Residue replacements in a minibinder against the copper chaperone PCu(A)C

The binder covered a surface of PCu(A)C from Variovorax made up of a loop rich in proline and small residues, neighbouring strands bearing methionines and histidines, and a flanking arginine. It was a helical minibinder of 72 residues that met this surface mainly through helices 1 and 4. All structures and binding changes described here were computed, and none was measured in the laboratory.

Target sequence: MVHAHEYSAGALKIVHPFAAVSPPGATSGAAFIVRIENARPEQDRLIRATSPIASQVLLHQHETTSNGVMKMREVGFISVEGGANTNLGRDSGYHLMLHKLQKPLVAGDKFPATLYFERAGPVEVHFAVTPSASGSADKVQHHKH

Starting binder sequence: QRLAAFIEGNLSERTKRFVKSYGLSAKNASFASLKRFVSVFEKNPKLFRGLSQEQKDAVVGFYVLYDDEKNQ

Predicted complex (target, then binder):
């Protein structure tokens, strides 16, 4: 049995969707994507995400204010630049926030989601719930499955 | 650094007061203060139920940061 670590949608390759283990009793969660590769020169945009395990999935971006304070805010899209890789990992400026989870995210679990791209359309993926040491792109040696 | 920036940049004043009531602020941000904060919710999962959505998201964010620091 091989876990899918990469997903294709047109010119896009979605590499290693994963989620953080959540606190006991949690009804919110944080999810990430190691990278999204865009082989075409045209930009695409991640404009929406959904999952049956949550009532809502939000796109979040970190922004530094004029005072040097980092501010997280909900955004309407995340740009996926043409001919480039976009990082939505733990150390990136972007992540997905899941609200009203049916149950806390437990290590070893997986959950389905649909990512909606403006050009590439909907793509179904599975997020793997992993501890921090296991969720890094540098810790996963699979390129494609 | 990331912890202090997260507190200052991502939390309303009301949520900062909530977090500070559990001993965590941008001024005392450290692995130790983060660990104490996370431990409250690990030991008492029912507390999560009574939080606002903003507070829930904050606790999740702190847990992500704690998990990162713990595994370094």
């Amino acid at each position: 049995m091989v876990h899918a670590h990469e997903y294709s949608a047109g010119a896009l390759k979605i590499v290693h969707p994963f989620a953080a283990v959540s606190p006991p009793g949690a009804t919110s969660g944080a999810a990430f994507i190691v990278r999204i590769e865009n082989a075409r020169p045209e930009q695409d945009r991640l404009i929406r995400a959904t999952s049956p395990i949550a009532s809502q999935v939000l796109l979040h971006q970190h922004e530094t204010t004029s005072n040097g304070v980092m501010k997280m805010r909900e955004v309407g899209f995340i740009s996926v630049e043409g001919g480039a890789n976009t990082n939505l990992g733990r150390d990136s400026g972007y992540h997905l926030m899941l609200h009203k989870l049916q149950k806390p995210l437990v290590a070893g679990d997986k959950f389905p989601a649909t990512l909606y791209f403006e050009r590439a359309g909907p793509v179904e993926v599975h997020f793997a719930v992993t501890p921090s040491a296991s969720g890094s792109a540098d810790k996963v040696q699979h390129h494609k499955h | 650094q990331r912890l202090a920036a997260f507190i200052e940049g991502n939390l309303s004043e009301r949520t900062k007061r909530f977090v500070k009531s559990y001993g965590l602020s941008a001024k005392n941000a450290s692995f130790a203060s983060l660990k104490r904060f996370v431990s409250v919710f690990e030991k008492n999962p029912k507390l999560f139920r009574g939080l606002s959505q903003e507070q829930k998201d904050a606790v999740v964010g702190f847990y992500v940061l704690y998990d990162d620091e713990k595994n370094q």

Each design was made from the running best, initially the starting binder, and compared with it. Replacements always refer to binder residues.

1. In Glu8→Ile + Gly9→Gln, both original residues of helix 1 had grazed target Val69, and Gly9 also Met70 and Lys71. The variant behaved as a compromised binder in the prediction. Neither new residue made steady contact, the pose shifted, and binder Asn10 lost its hydrogen bond to the target's Met72 backbone, which may explain the decline.

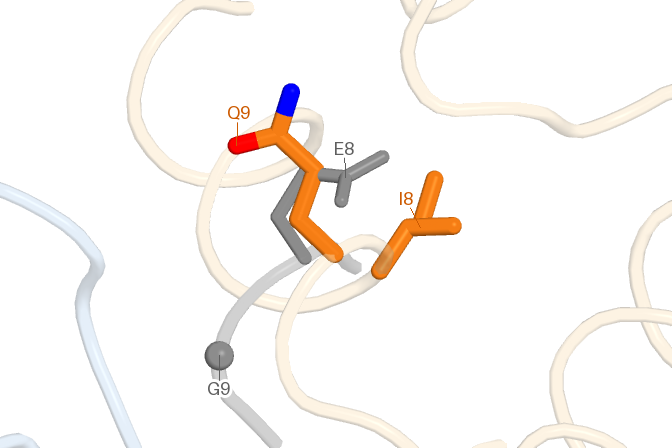
Glu8→Ile + Gly9→Gln, with the old binder laid onto the new pose, old side chains gray and new ones orange; target residues, blue in the close-ups, are too distant to appear here. Only one of the repeated predictions is pictured each time, with dashes for its possible hydrogen bonds; the text goes by what most predictions agree on, which may be fewer bonds.

2. Gly9→Tyr + Tyr63→Ile altered the same glycine and a helix 4 tyrosine that lay against target Val21, Ser22 and Pro23. Bearing these replacements, the binder was predicted to bind much less strongly. No reliable pose emerged; losing the ring against the proline or adding bulk at position 9 could have been responsible.

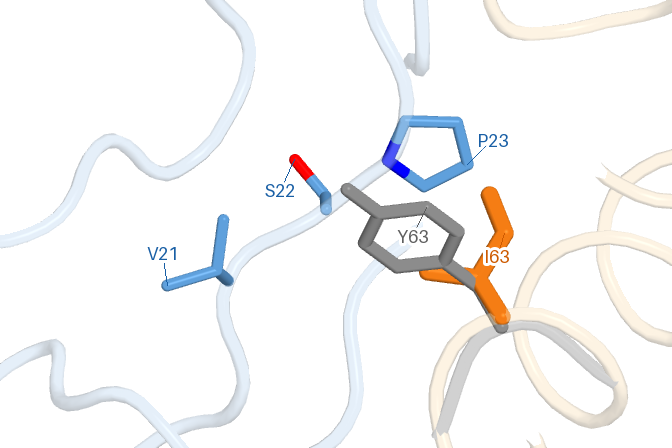
Tyr63→Ile overlaid on the earlier pose, beside target Val21, Ser22 and Pro23.

3. Lys56→Tyr + Asp67→Asn changed two helix 4 residues. Lys56 had hydrogen-bonded to target Thr27, while Asp67 had formed a salt bridge with Arg90 and a hydrogen bond to the Ser132 backbone. This variant was expected to bind far less tightly than the running best. It could not be placed with confidence, leaving the individual effects unresolved.

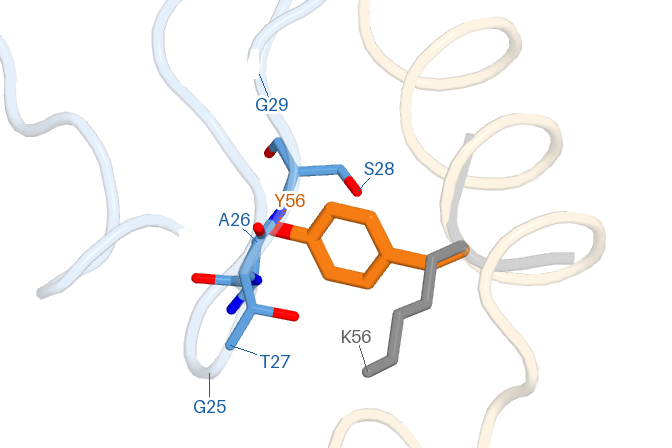
Lys56→Tyr overlaid on the earlier pose, with target Gly25 to Gly29.

4. Lys56→Phe replaced the partner of target Thr27 on its own. The replacement severely compromised predicted affinity, and again no dependable pose was found. A bulky ring unable to hydrogen-bond probably suited this polar stretch of the target poorly.

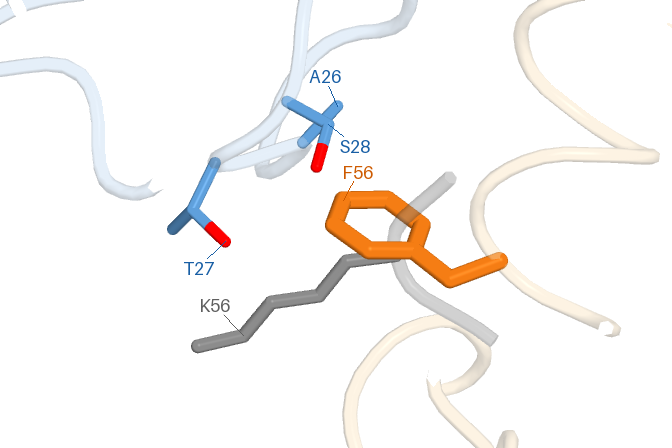
Lys56→Phe near target Ala26, Thr27 and Ser28.

5. Asn10→Ser + Lys56→Asp paired another change at that lysine with one at Asn10, which had rested on target Lys71 and Met72 and bonded to the latter's backbone. When the pair was modelled, the complex was stabilized, and the design became the running best. Ser10 kept the Met72 bond and, like binder Ala5, formed a backbone-to-backbone hydrogen bond with target Met70. Asp56 bonded to both backbone and side chains of target Thr27 and Ser28. Short polar groups plausibly fitted these exposed backbones better, although neither replacement was tested alone.

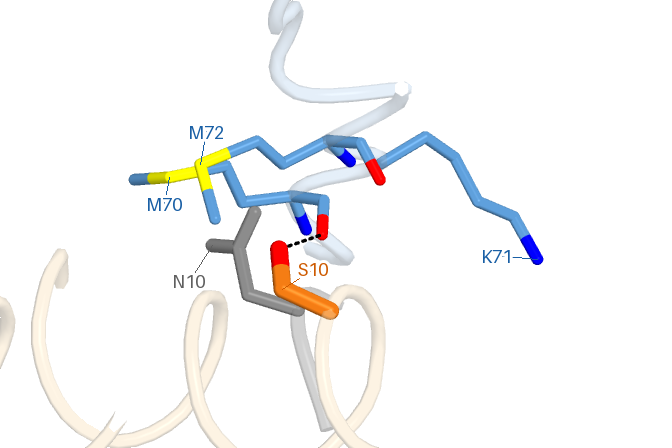
Asn10→Ser beside target Met70, Lys71 and Met72.

6. Glu8→Ala + Phe48→His replaced the glutamate at the edge of target Val69 and a loop phenylalanine lying on target Pro23, Gly25 and Ala26. The modelled variant behaved as a weaker binder. Ala8 remained peripheral, while His48 lost contact with Pro23, suggesting that the larger, nonpolar ring covered this loop better.

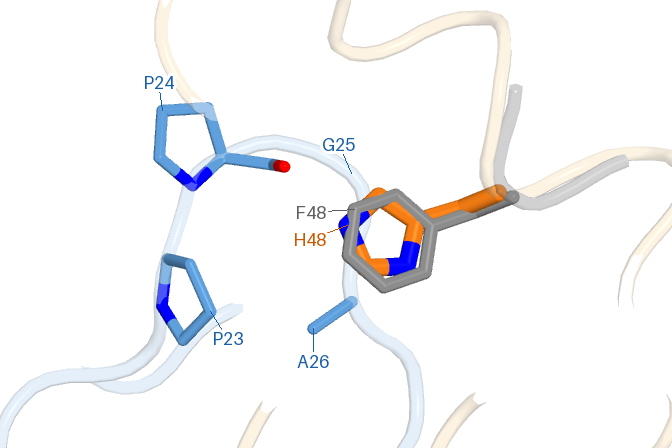
Phe48→His against target Pro23, Pro24, Gly25 and Ala26.

7. In Ala5→Leu + Asn71→Leu, the alanine had touched target Val69 and paired with the Met70 backbone, whereas the asparagine had only skimmed target Ser132. With these replacements, the binder was predicted to bind less strongly. Leu71 stayed marginal, and Leu5 leaned on Met70 without the backbone bond, perhaps because its bulk held the chains apart.

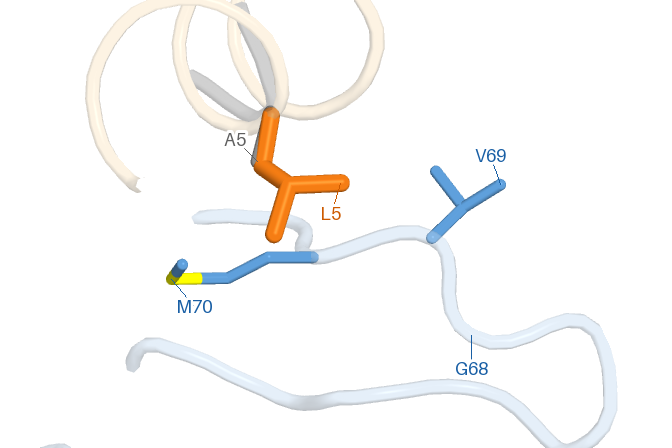
Ala5→Leu beside target Gly68, Val69 and Met70.

8. Ala5→Pro + Tyr63→Glu changed that alanine again, together with the tyrosine resting on target Pro23. The variant was expected to bind much less tightly than the running best, and it yielded no credible pose. Proline lacks a backbone hydrogen-bond donor and glutamate cannot mimic an aromatic face, so either could have been damaging.

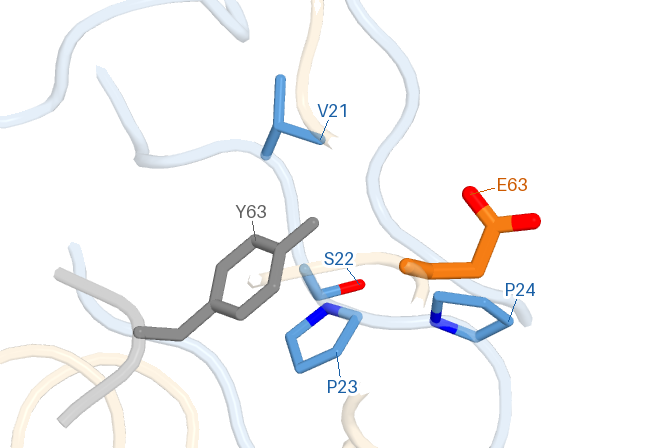
Tyr63→Glu overlaid on the earlier pose, with target Val21 to Pro24.

9. Gly61→Met added a side chain at a helix 4 position that had no lasting target contact. The replacement boosted predicted affinity and was carried forward. Met61 packed against target Met72, His95 and Met97, so its flexible, nonpolar side chain probably filled space that glycine had left empty.

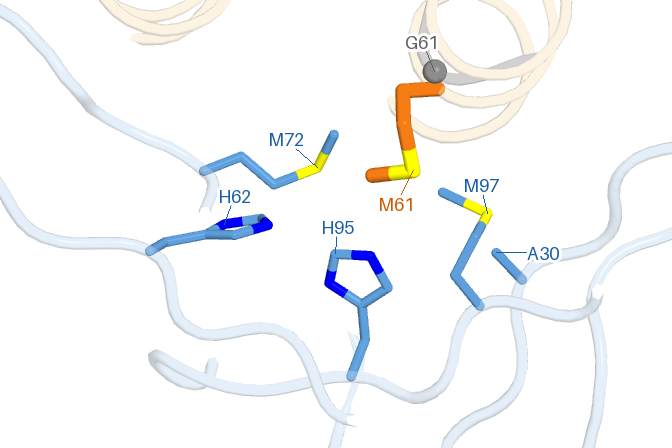
Gly61→Met among target Ala30, His62, Met72, His95 and Met97.

10. Asp56→Glu + Asp67→Ile replaced the aspartate bonded to target Thr27 and Ser28 and the one paired with target Arg90. When the changes were modelled, the complex was destabilized. Glu56 lost the bond to the Ser28 side chain, and Ile67 gave up the salt bridge for a glancing contact with target Ser132. The longer acid may have fitted less precisely, but the effects were not separated.

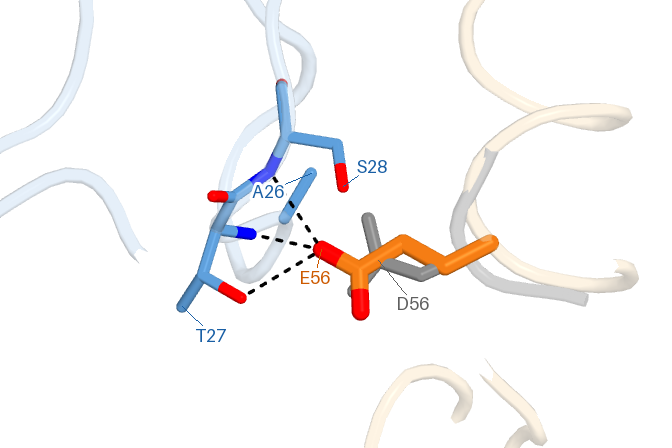
Asp56→Glu beside target Ala26, Thr27 and Ser28.

11. Phe6→Met + Pro45→Ile altered a helix 1 ring lying on target Met72 and a loop proline lying on target Pro24. The variant behaved as a severely compromised binder in the prediction. With no trustworthy pose, the cause remained uncertain, although both replacements removed rigid packing surfaces.

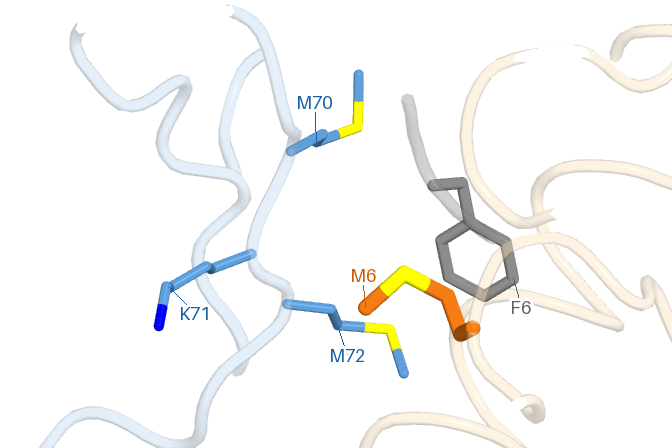
Phe6→Met overlaid on the earlier pose, near target Met70, Lys71 and Met72.

12. Leu65→Phe + Asp67→Leu changed a helix 4 leucine without steady target contact and the aspartate paired with target Arg90. Bearing both, the binder was predicted to bind more strongly, and it became the running best. Phe65 also made no steady contact, and Leu67 only brushed target Val21, Pro131 and Ser132. Binder Arg2 gained a salt bridge with target Asp91 but also approached the like-charged Arg90. These contacts did not readily explain the gain, though the salt bridge from position 67 was evidently dispensable here.

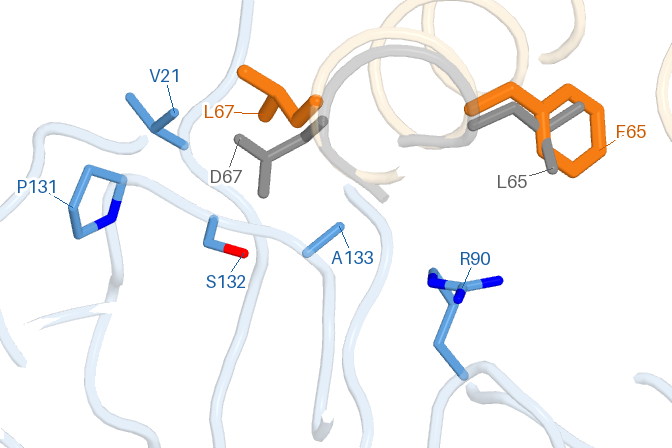
Leu65→Phe + Asp67→Leu, with target Val21, Arg90, Pro131, Ser132 and Ala133.

13. Pro45→Lys + Asp68→Gln replaced the proline on target Pro24 and a helix 4 aspartate that paired with target Arg90 but lay near Asp91. The variant was expected to bind about as well as the running best, and it was not retained. Lys45 still touched Pro24, while Gln68 rested on Arg90 and hydrogen-bonded to Asp91. That bond and the relief of repulsion may have offset the lost salt bridge.

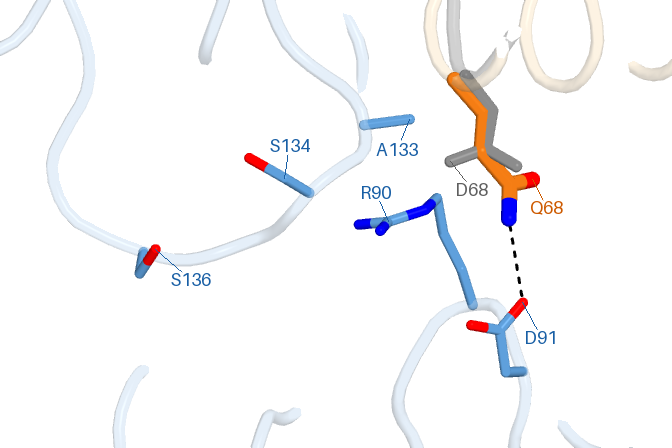
Asp68→Gln near target Arg90, Asp91 and Ala133.

14. In Phe62→Leu + Val64→Leu, both on helix 4, the phenylalanine had lacked steady target contact and the valine had touched target Arg90 and Ala133. The pair raised predicted affinity and was carried forward. Leu62 made no lasting contact either, whereas Leu64 reached target Ala30 while staying against Arg90. A better fit at position 64 was the likelier cause, though an indirect effect of Leu62 remained possible.

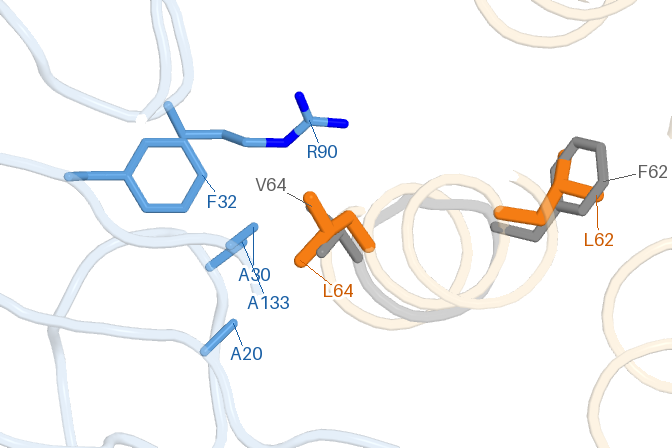
Phe62→Leu + Val64→Leu, with target Ala20, Ala30, Phe32, Arg90 and Ala133.

15. Glu42→Ala + Pro45→Met altered a helix 3 glutamate that just reached target Pro24 and the proline resting on it. When they were modelled, the complex lost stability. Ala42 made no steady contact and Met45 kept to Pro24, while binder Asp56 and Asn71 lost packing against target Thr27 and Ser132, respectively. A more flexible binder loop may have loosened the fit.

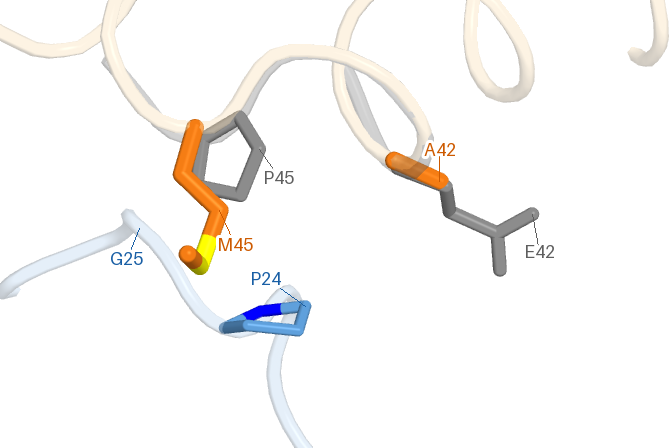
Glu42→Ala + Pro45→Met near target Pro24 and Gly25.

16. Arg2→Trp + Pro45→Met combined the same loop replacement with one at a helix 1 arginine lying on target Met70. The variant behaved as a poorer binder in the model. Trp2 hardly reached Met70, and although Met45 touched target Pro24 and Gly25, binder Val60 and Leu64 lost contact with target Gly29 and Arg90, respectively. Either replacement could have unsettled the packing.

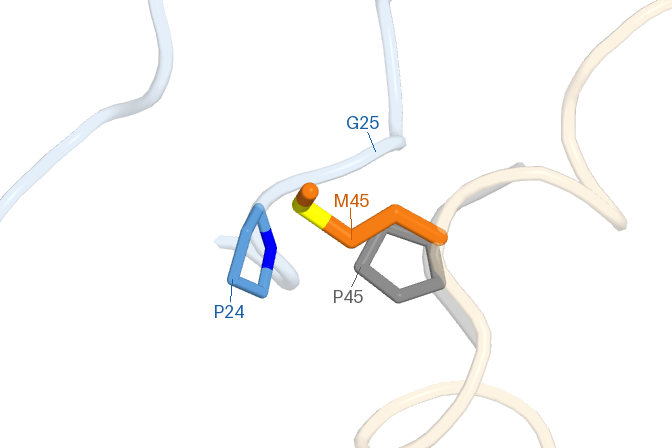
Pro45→Met beside target Pro24 and Gly25.

17. Gln53→His + Leu64→Met changed a helix 4 glutamine that bonded to target Ser28 and touched His99, and the leucine on target Ala30 and Arg90. Carrying both, the binder was predicted to bind much less strongly. His53 exchanged its contacts for target Lys100, while Met64 left Arg90 and lay against Ala20, Ala30, Phe32 and Ala133. Losing the Ser28 bond may have outweighed this wider nonpolar contact.

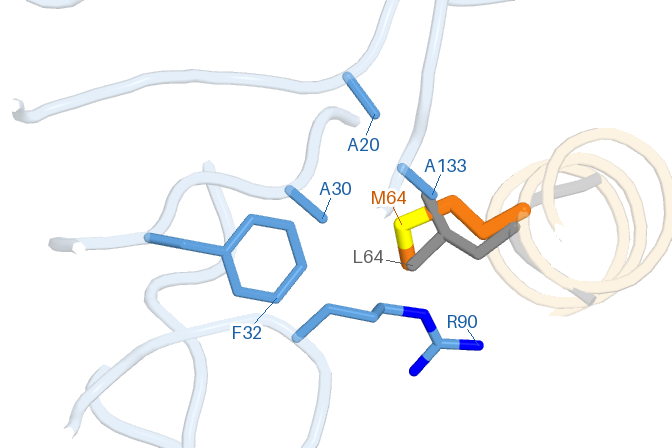
Leu64→Met among target Ala20, Ala30, Phe32, Arg90 and Ala133.

The best design overall was design 14, which carried Asn10→Ser + Lys56→Asp + Gly61→Met + Phe62→Leu + Val64→Leu + Leu65→Phe + Asp67→Leu. It was predicted to bind far better than the starting binder, and its interface was modelled with confidence.

Final binder sequence: QRLAAFIEGSLSERTKRFVKSYGLSAKNASFASLKRFVSVFEKNPKLFRGLSQEQDDAVVMLYLFYLDEKNQ

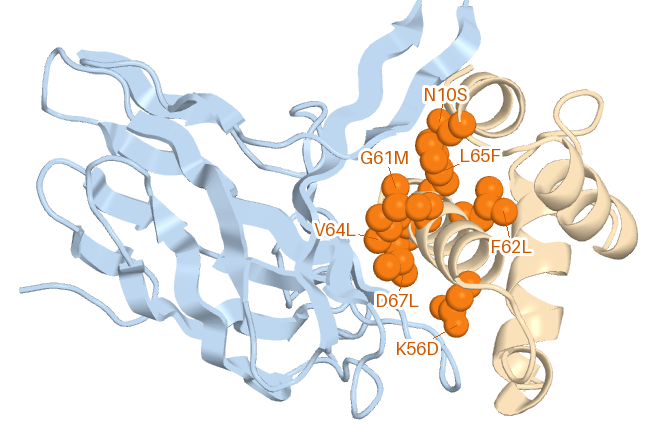
The final complex, with the target pale blue, the binder pale orange and side chains that differ from the start shown as orange spheres.

Taken together, the predictions favored a binder combining short polar groups with close nonpolar packing. On helix 4, they favored Asp56, alongside the unchanged Gln53 and Asp57, for hydrogen bonding to the target's Thr27, Ser28 and His99. Methionine at position 61, the only gain traced to a single replacement, suited target Met72, His95 and Met97, and leucine at 64 appeared to suit Ala30 and Arg90. Small residues at binder positions 5 and 10 accompanied backbone pairing with target Met70, while the rings of Pro45, Phe48 and Tyr63 covered the target loop from Val21 to Ala26. Target Arg90 did not require an acid at both 67 and 68.

The predictions most clearly disfavored an aromatic residue at binder position 56. Designs with bulk at 5 or 9, methionine at 45, or replacements of Phe6, Phe48, Gln53 or Tyr63 also fared worse, but each carried a second change, so these cautions were less certain.